The surface this nanobody covers on its target, a PqqD family protein from Holophagaceae, has two parts: a short stretch near the N-terminus and the face of a helix much later in the chain. It mixes hydrophobic side chains with charged ones and a pair of histidines. The structures and binding effects described here may be plausible, but all are computed, not measured.

Target sequence: MAGLSLDAFMALVPVQAVACERLEDGRAVLLRPKFTSPRLAWLQKRLPKPHFRVRLDVRGSFIWDAIDGRRTVREVVEAVRAGLGPEAEPVEERAVAFLHHLVSGRFVRLETPTIPAATRILES

Starting nanobody: QVQLVESGGGLVQAEGSLRLSCLVSGDISPSGTLGWYRQAPGKQREFVARIFFEDLTDYADSVRGRFTISKDNSKKTLYLQMGSLQPEDTAVYYCRLLDFREYWGQGTQVTVSS

Modelled complex:
């Protein structure tokens, strides 16, 4: 299957698609529903533990927190670079791979920018 | 421990095609970034193509449209299909894995004659 190009991926806007809890040390725990089909929604509601719990490490939690539904993937990568410093290198490859994992696992969905790229300015 | 073993290099005529393989062995996450780099005599190693996790790809401009990266997870093998080869594609081609650590293969020679 032909894959999405890196350039196209970098221009999209990641959006958190699951609920999140916090460990006492601030790390994120992502809550993915055990059933995602609408046909099984009634079963999902009746489960005593209706979610898979996925714990992120410190770096993964930082990347998760940079996904604000307004930044493009490229802007998320730059926020991660700024926040984690040189020990995160190669930050682009690591963050892109991690973000692609989150998309594939349905923890994150991708959207096109709501404001044309030509009018986007630095966010901070 | 992780090992990367390239194969499929050789001598090929200009405009020809070649397929490189890289067998990935050891205890690795299937989620790493796999890629191909090359080094021509007297030049620094340069990026050729990579695949992030499952199917997100990136190519150097010099090979875009001529080379195709792919992988087969069941065989733990990364491929580079090289078409429309030119003498300037002559190099040692290296397989790379970026997981927790960075791993490199020993390389395979590709020689394109005019």
């Amino acid at each position: 299957m032909a894959g999405l190009s890196l350039d196209a991926f970098m221009a999209l806007v990641p959006v958190q698609a699951v609920a999140c809890e916090r460990l006492e040390d601030g790390r994120a725990v992502l809550l993915r529903p055990k059933f995602t089909s609408p046909r099984l929604a009634w079963l999902q509601k009746r489960l005593p533990k209706p979610h898979f719990r996925v714990r992120l490490d410190v770096r993964g939690s930082f990347i998760w927190d940079a996904i604000d539904g307004r930044r493009t993937v490229r802007e998320v990568v730059e926020a991660v670079r700024a926040g984690l410093g040189p020990e995160a290198e190669p930050v682009e490859e690591r963050a892109v791979a991690f973000l692609h994992h989150l998309v594939s696992g349905r923890f994150v969905r991708l959207e096109t920018p709501t404001i044309p790229a030509a009018t986007r300015i630095l966010e901070s | 421990q992780v090992q990367l073993v390239e194969s499929g290099g050789g001598l090929v005529q200009a405009e020809g095609s070649l397929r490189l393989s890289c067998l990935v062995s050891g205890d690795i996450s299937p989620s790493g970034t796999l890629g191909w780099y090359r080094q021509a005599p007297g030049k620094q190693r340069e990026f050729v193509a990579r695949i992030f996790f499952e199917d997100l790809t990136d190519y150097a401009d010099s090979v875009r449209g001529r080379f195709t990266i792919s992988k087969d997870n069941s065989k733990k093998t990364l491929y580079l299909q090289m078409g429309s080869l030119q003498p300037e594609d002559t190099a040692v081609y290296y397989c790379r894995l970026l997981d927790f650590r960075e791993y490199w293969g020993q390389g395979t020679q590709v020689t394109v004659s005019s």

Numbering is sequential along each chain and follows no antibody scheme. Mutations are always in the binder, and each round is built on, and compared with, the best design so far.

## Round 1: positions 58 and 96

What happens when Asp58 in CDR2 goes to Glu and Arg96 in CDR3 goes to Gly?

Result: The variant is a much poorer predicted binder, and it cannot be placed on the target with confidence. In the starting design, Asp58 rests against target Leu6 and Arg96 forms a salt bridge with target Glu93. Glycine cannot supply that positive charge, a plausible cost, though the longer acid at 58 may also contribute.

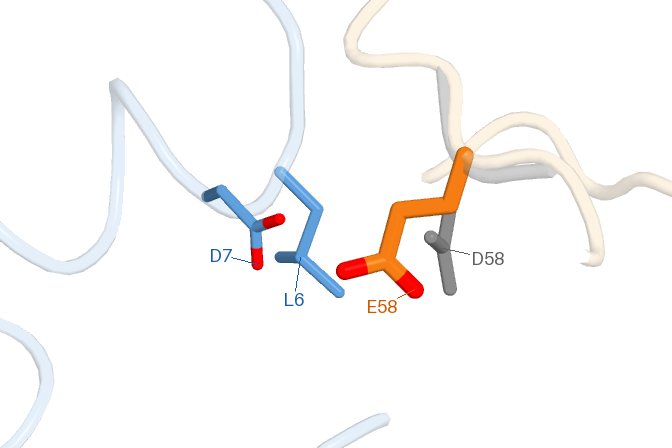
Asp58 to Glu, laid onto the earlier pose near target Leu6 and Asp7, with the old side chain gray, the new one orange and target residues blue. These views use one predicted model apiece and draw its polar contacts as dashes; the text counts only contacts that most of the models share.

## Round 2: positions 33 and 50

How does the design fare with Thr33 to Ser in CDR1 and Arg50 to Leu in CDR2?

Result: The pair is predicted to be strongly deleterious, leaving no reliable pose. Thr33 only grazes target Glu93 and Ala97, whereas Arg50 both lies against Glu93 and pairs with its charge. Losing that salt bridge seems the likelier cause.

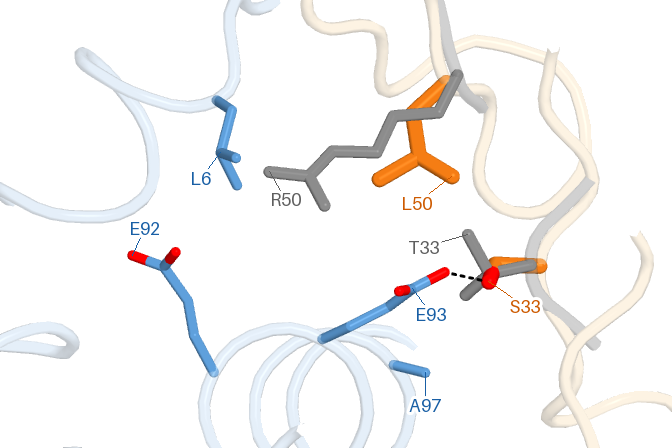
Arg50 to Leu and Thr33 to Ser, with target Leu6, Glu92, Glu93 and Ala97.

## Round 3: positions 50 and 98

What about Arg50 to Tyr, together with Leu98 to Ile in CDR3?

Result: This variant is far inferior by the score, and its binding mode is uncertain. Tyrosine can donate a hydrogen bond but lacks the arginine's charge. Leu98 sits against target Pro90, Glu93 and Arg94, and isoleucine, which branches closer to the backbone, may fit there differently.

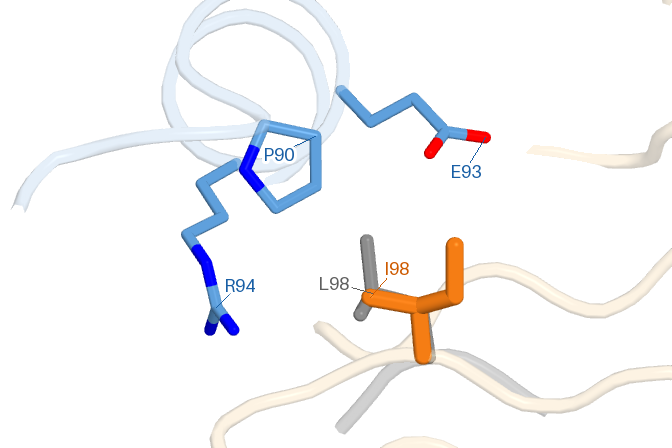
Leu98 to Ile, laid onto the earlier pose beside target Pro90, Glu93 and Arg94.

## Round 4: positions 56 and 98

What follows from Leu56 to Thr in CDR2 and Leu98 to Pro?

Result: Predicted binding is much poorer, with no dependable model of the complex. Leu56 spans both parts of the site, touching target Leu4, Ser5, Phe9 and His100. Threonine is shorter and more polar, while proline at 98 constrains the CDR3 backbone. Either could spoil the fit.

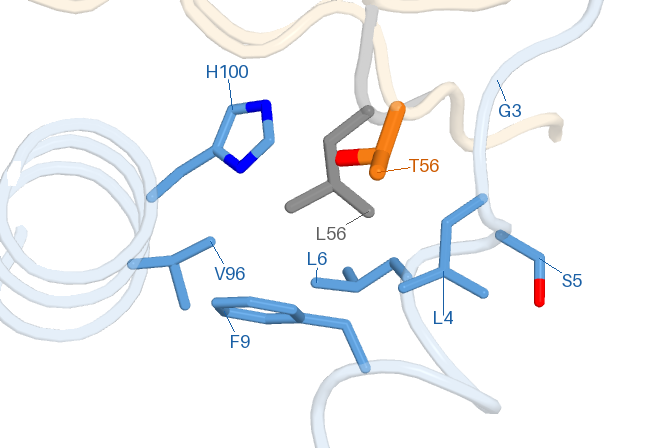
Leu56 to Thr, laid onto the earlier pose among target residues including Leu4, Ser5, Phe9 and His100.

## Round 5: positions 52 and 54

What do Phe52 to Trp and Glu54 to Asp, both in CDR2, do together?

Result: They are predicted to be highly deleterious, and no trustworthy pose emerges. Phe52 nestles among target Leu6, Glu93, Val96 and Ala97, while Glu54 just brushes target His100 and Ser104. Both mutations preserve the general chemistry, so these contacts do not explain the size of the drop.

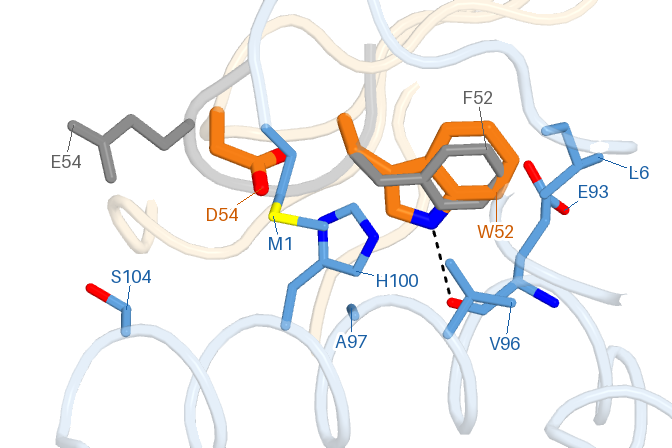
Phe52 to Trp and Glu54 to Asp, with target residues including Leu6, Glu93, Val96, Ala97 and His100.

## Round 6: positions 33 and 100

What is the effect of Thr33 to Glu, with Phe100 to Leu in CDR3?

Result: The design is a far poorer predicted binder, without a convincing placement. Phe100 hydrogen-bonds to target Arg94 through its backbone, which leucine could in principle do too. Glutamate at 33 would put a negative charge near target Glu93, so repulsion is a reasonable guess.

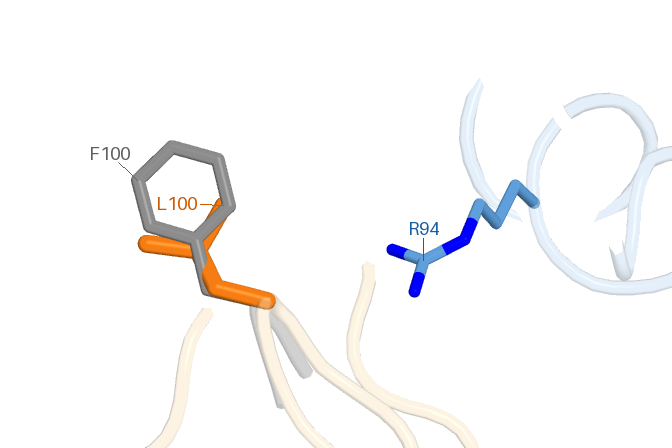
Phe100 to Leu, laid onto the earlier pose next to target Arg94.

## Round 7: positions 33 and 52

Where does Thr33 to Val, combined with Phe52 to Trp, leave the design?

Result: It is a better predicted binder, and both mutations carry forward. Val33 settles against target Glu93, which threonine only grazed. Trp52 keeps the phenylalanine's neighbours and, having a ring NH to donate, adds a hydrogen bond to the Glu93 backbone. These gains apparently outweigh the contacts that binder Ser31 loses with target His101, and binder Phe53 with target His100 and Ser104. Trp52 also appeared in round 5, so its effect seems to depend on its company.

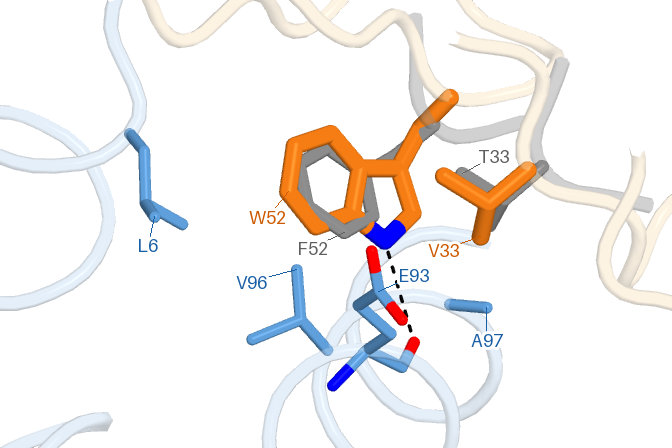
Phe52 to Trp and Thr33 to Val, with target Leu6, Glu93, Val96 and Ala97.

## Round 8: positions 54 and 55

What comes of Glu54 to Asp and Asp55 to Ser in CDR2?

Result: The pair is predicted to be neutral and is not kept. Glu54, which by now touches target His100 and hydrogen-bonds to Ser104, loses its steady contacts when shortened. Asp55 scarcely reached the target, but Ser55 meets Ala2, bonds backbone to backbone with Gly3 and hydrogen-bonds to His100. Binder Phe53 and Leu56 also gain contact with His100. Gains and losses may simply cancel.

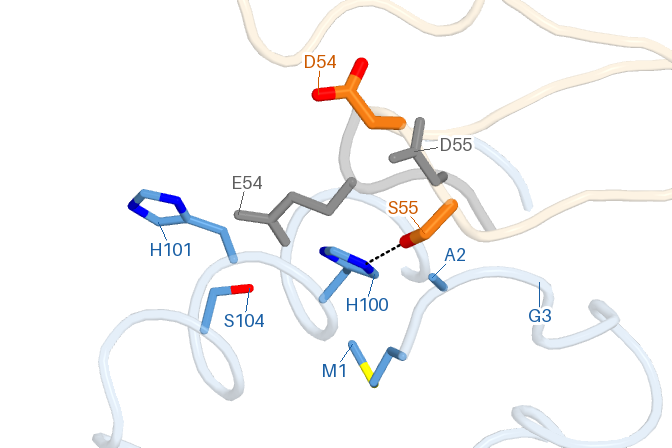
Asp55 to Ser and Glu54 to Asp, with target residues including Ala2, Gly3, His100 and Ser104.

## Round 9: positions 54 and 55

And if the mutations are Glu54 to Ser and Asp55 to Ile?

Result: By the score, the variant is greatly inferior, and its pose is unresolved. Serine is probably too short to reproduce the reach of Glu54 to target His100 and Ser104. Isoleucine puts a branched side chain beside target Gly3 and Leu4, where it may restrict the loop's shape.

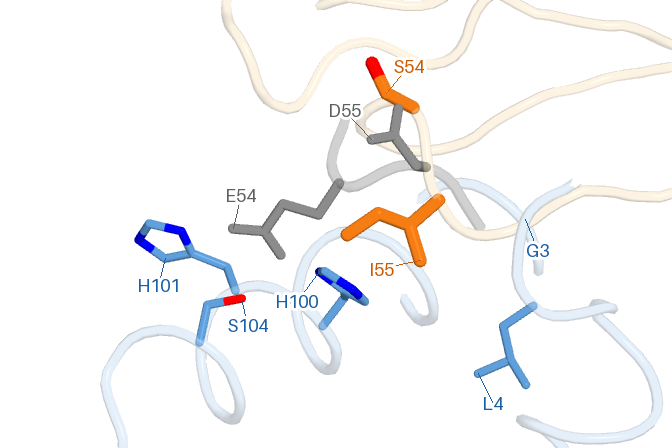
Asp55 to Ile and Glu54 to Ser, with target Gly3, Leu4, His100, His101 and Ser104.

## Round 10: positions 54 and 55

How do Glu54 to Leu and Asp55 to Gly compare?

Result: This combination is predicted to be beneficial and becomes the best design so far. Leu54 gives up the hydrogen bond to target Ser104 but lies against both His100 and His101, whose rings can accommodate a nonpolar neighbour. Gly55 only skims target Gly3, Leu4 and His100, so any help from it may come through backbone freedom or the removal of a charge.

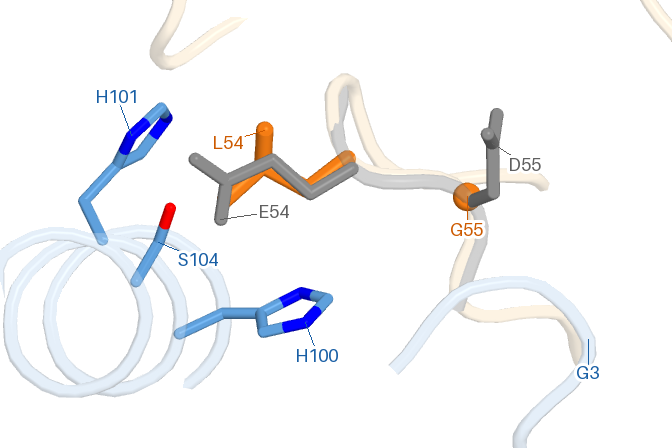
Glu54 to Leu and Asp55 to Gly, with target Gly3, His100, His101 and Ser104.

## Round 11: positions 33 and 54

What if Val33 to Thr and Leu54 to Glu restore two starting residues?

Result: The outcome is a much poorer predicted binder. Thr33 still touches target Glu93. Glu54 hydrogen-bonds to both target histidines but packs only against His100, and binder Pro30 loses its backbone hydrogen bond to His101. Nonpolar packing may be worth more here than the new polar bonds, although the two reversions cannot be separated.

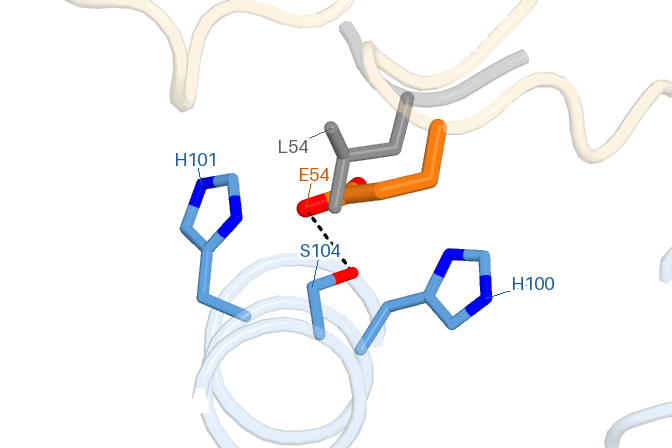
Leu54 to Glu, with target His100, His101 and Ser104.

## Round 12: positions 54 and 56

How does the interface respond to Leu54 to Lys and Leu56 to Phe?

Result: The mutations are predicted to be severely deleterious, and the complex has no credible pose. Lysine brings a charge to where Leu54 covers the target histidines. Phenylalanine is hydrophobic, but its rigid ring may not fit the space Leu56 fills between target Leu4, Phe9 and His100.

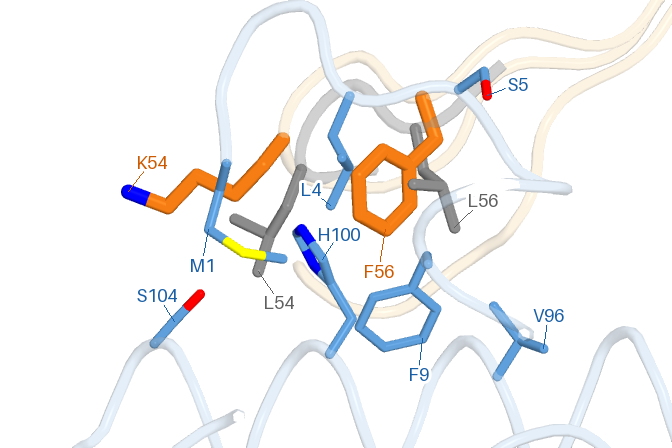
Leu56 to Phe and Leu54 to Lys, with target residues including Leu4, Phe9, His100 and Ser104.

## Round 13: positions 56 and 98

What happens with Leu56 to Pro and Leu98 to Ile?

Result: The variant is far inferior by the score and cannot be positioned reliably. Proline lacks the reach of Leu56 toward target Phe9 and His100, and it could distort the neighbouring backbone that pairs with target Leu4 and Leu6. Isoleucine again alters the shape presented to target Pro90, Glu93 and Arg94, so the blame stays undivided.

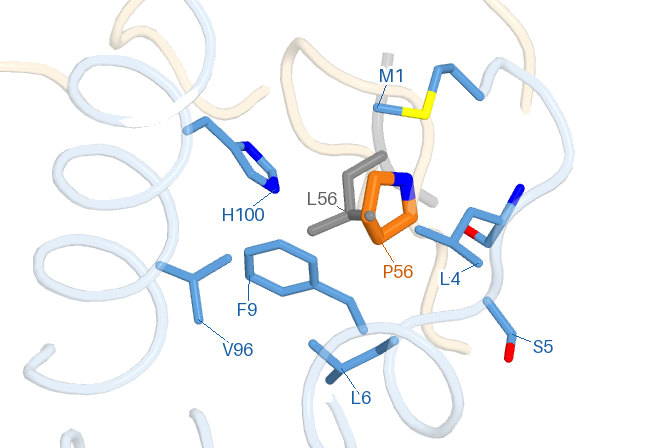
Leu56 to Pro, with target residues including Leu4, Leu6, Phe9 and His100.

## Round 14: positions 57 and 100

What is the effect of Thr57 to Trp in CDR2, with Phe100 to Asp?

Result: The new design is superior by the score, and both mutations are kept. Trp57 retains the backbone hydrogen bonds that threonine made with target Leu4 and Leu6. It also spreads over Gly3, Leu4 and Ser5 and hydrogen-bonds to the Gly3 backbone. Binder position 100 hardly touches target Arg94 before or after. The contacts point to the tryptophan, though an acid near Arg94 could help too.

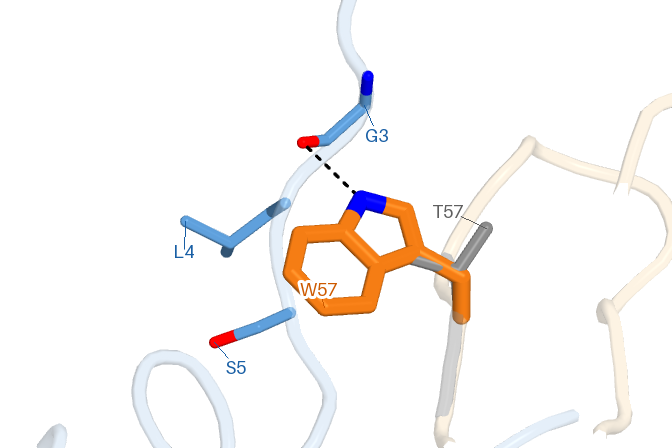
Thr57 to Trp, with target Gly3, Leu4 and Ser5.

## Round 15: positions 31 and 53

What do Ser31 to Tyr in CDR1 and Phe53 to Leu in CDR2 change?

Result: Their combined effect is predicted to be neutral, so neither is adopted. Serine makes only glancing contact with target Ala97 and His101, while the larger Tyr31 rests on both and on target Phe98. Leu53 loses the phenylalanine's faint contact with His101. Why the added packing brings no net gain is unclear.

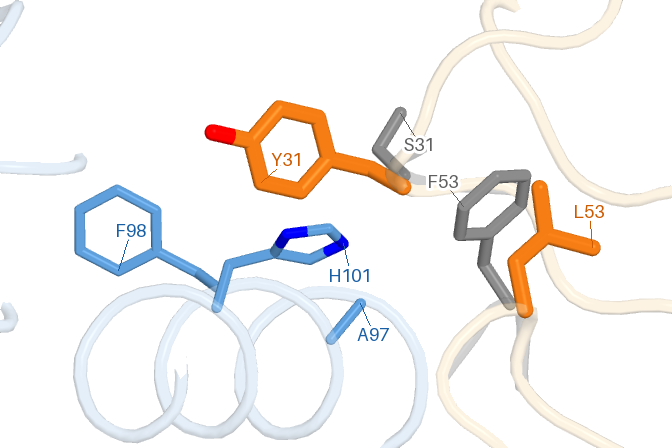
Ser31 to Tyr and Phe53 to Leu, with target Ala97, Phe98 and His101.

## Round 16: positions 58 and 96

How does the design fare with Asp58 to Asn and Arg96 to His?

Result: It is a poorer predicted binder. Asn58 touches target Leu6 just as aspartate does. His96, shorter than arginine and mostly uncharged, loses the salt bridge to target Glu93, and binder Val33 also slips out of contact with that glutamate. As in round 1, the missing charge is a likely cause.

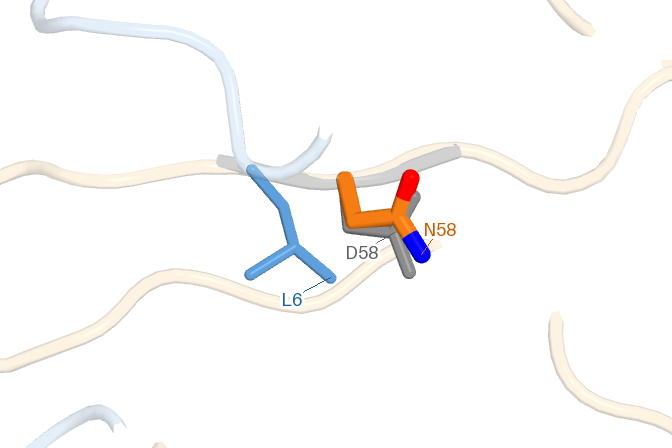
Asp58 to Asn, beside target Leu6.

## Round 17: positions 55 and 100

What about Gly55 to Phe, together with Asp100 to Leu?

Result: This pair is predicted to be deleterious. Phe55 gains a backbone hydrogen bond to target Leu4, and Leu100 gains one to target Arg94. Binder Phe53 moves against both target histidines, while Leu54 loses His101. That loss, or giving up glycine's flexibility or aspartate's charge, may matter, but the contacts offer no clear explanation.

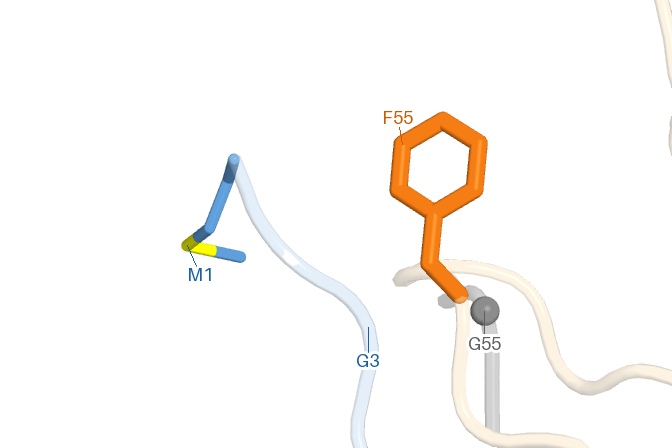
Gly55 to Phe, with target Met1 and Gly3.

## Round 18: positions 54 and 96

What follows from Leu54 to Glu and Arg96 to Lys?

Result: The variant is inferior by the score. Lys96 preserves the salt bridge to target Glu93, but Glu54 packs only on His100, where leucine also covers His101. New contacts from binder Ser31 and Phe53 to His101, and from Gly55 to target Leu4, do not make up the difference. Together with round 11, this suggests that leucine suits position 54 better, though lysine may carry its own cost.

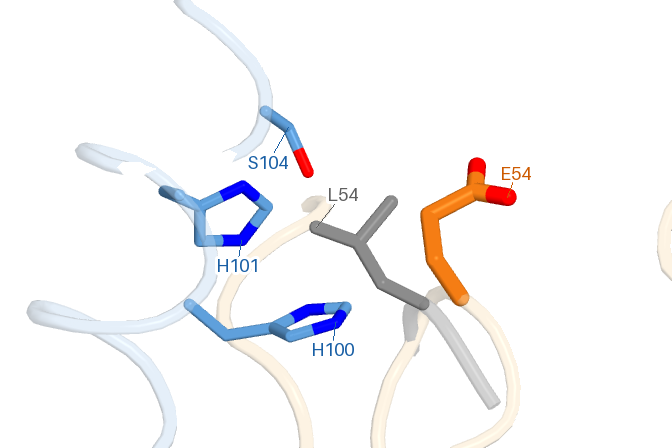
Leu54 to Glu, with target His100, His101 and Ser104.

## What the target wants

The best design overall comes from round 14. It carries Thr33 to Val, Phe52 to Trp, Glu54 to Leu, Asp55 to Gly, Thr57 to Trp and Phe100 to Asp. It is a far better predicted binder than the start, and its interface is modelled with confidence.

Final nanobody: QVQLVESGGGLVQAEGSLRLSCLVSGDISPSGVLGWYRQAPGKQREFVARIWFLGLWDYADSVRGRFTISKDNSKKTLYLQMGSLQPEDTAVYYCRLLDDREYWGQGTQVTVSS

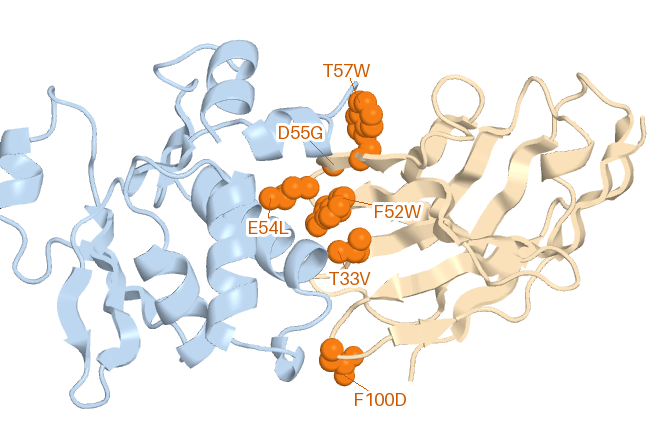
The whole final complex, with the target pale blue, the binder pale orange and the side chains that differ from the start as orange spheres.

Since mutations came in pairs, preferences at single positions are inferences. Around target Glu93, the predictions favor positive charge with close packing. Binder Arg50 and Arg96 both form salt bridges to it, and Arg50 also reaches target Glu92. Val33 and Leu98 supply nonpolar contact, and Trp52 adds a large ring that can also donate a hydrogen bond.

Near the target histidines, the predictions favor leucine at binder position 54 and at 56, which also reaches target Leu4 and Phe9, with a small residue between them. Along the target's N-terminal stretch, they favor backbone pairing from position 57 with a tryptophan laid over it. Backbone hydrogen bonds from binder Pro30 to target His101 and from binder Asp99 to target Arg94 secure the edges.

The changes to avoid, going by the predictions, are removing either arginine's charge, replacing Leu56 or Leu98, placing an acid at 33, and exchanging Leu54 for a charged residue. Each appears only in poorer predicted binders.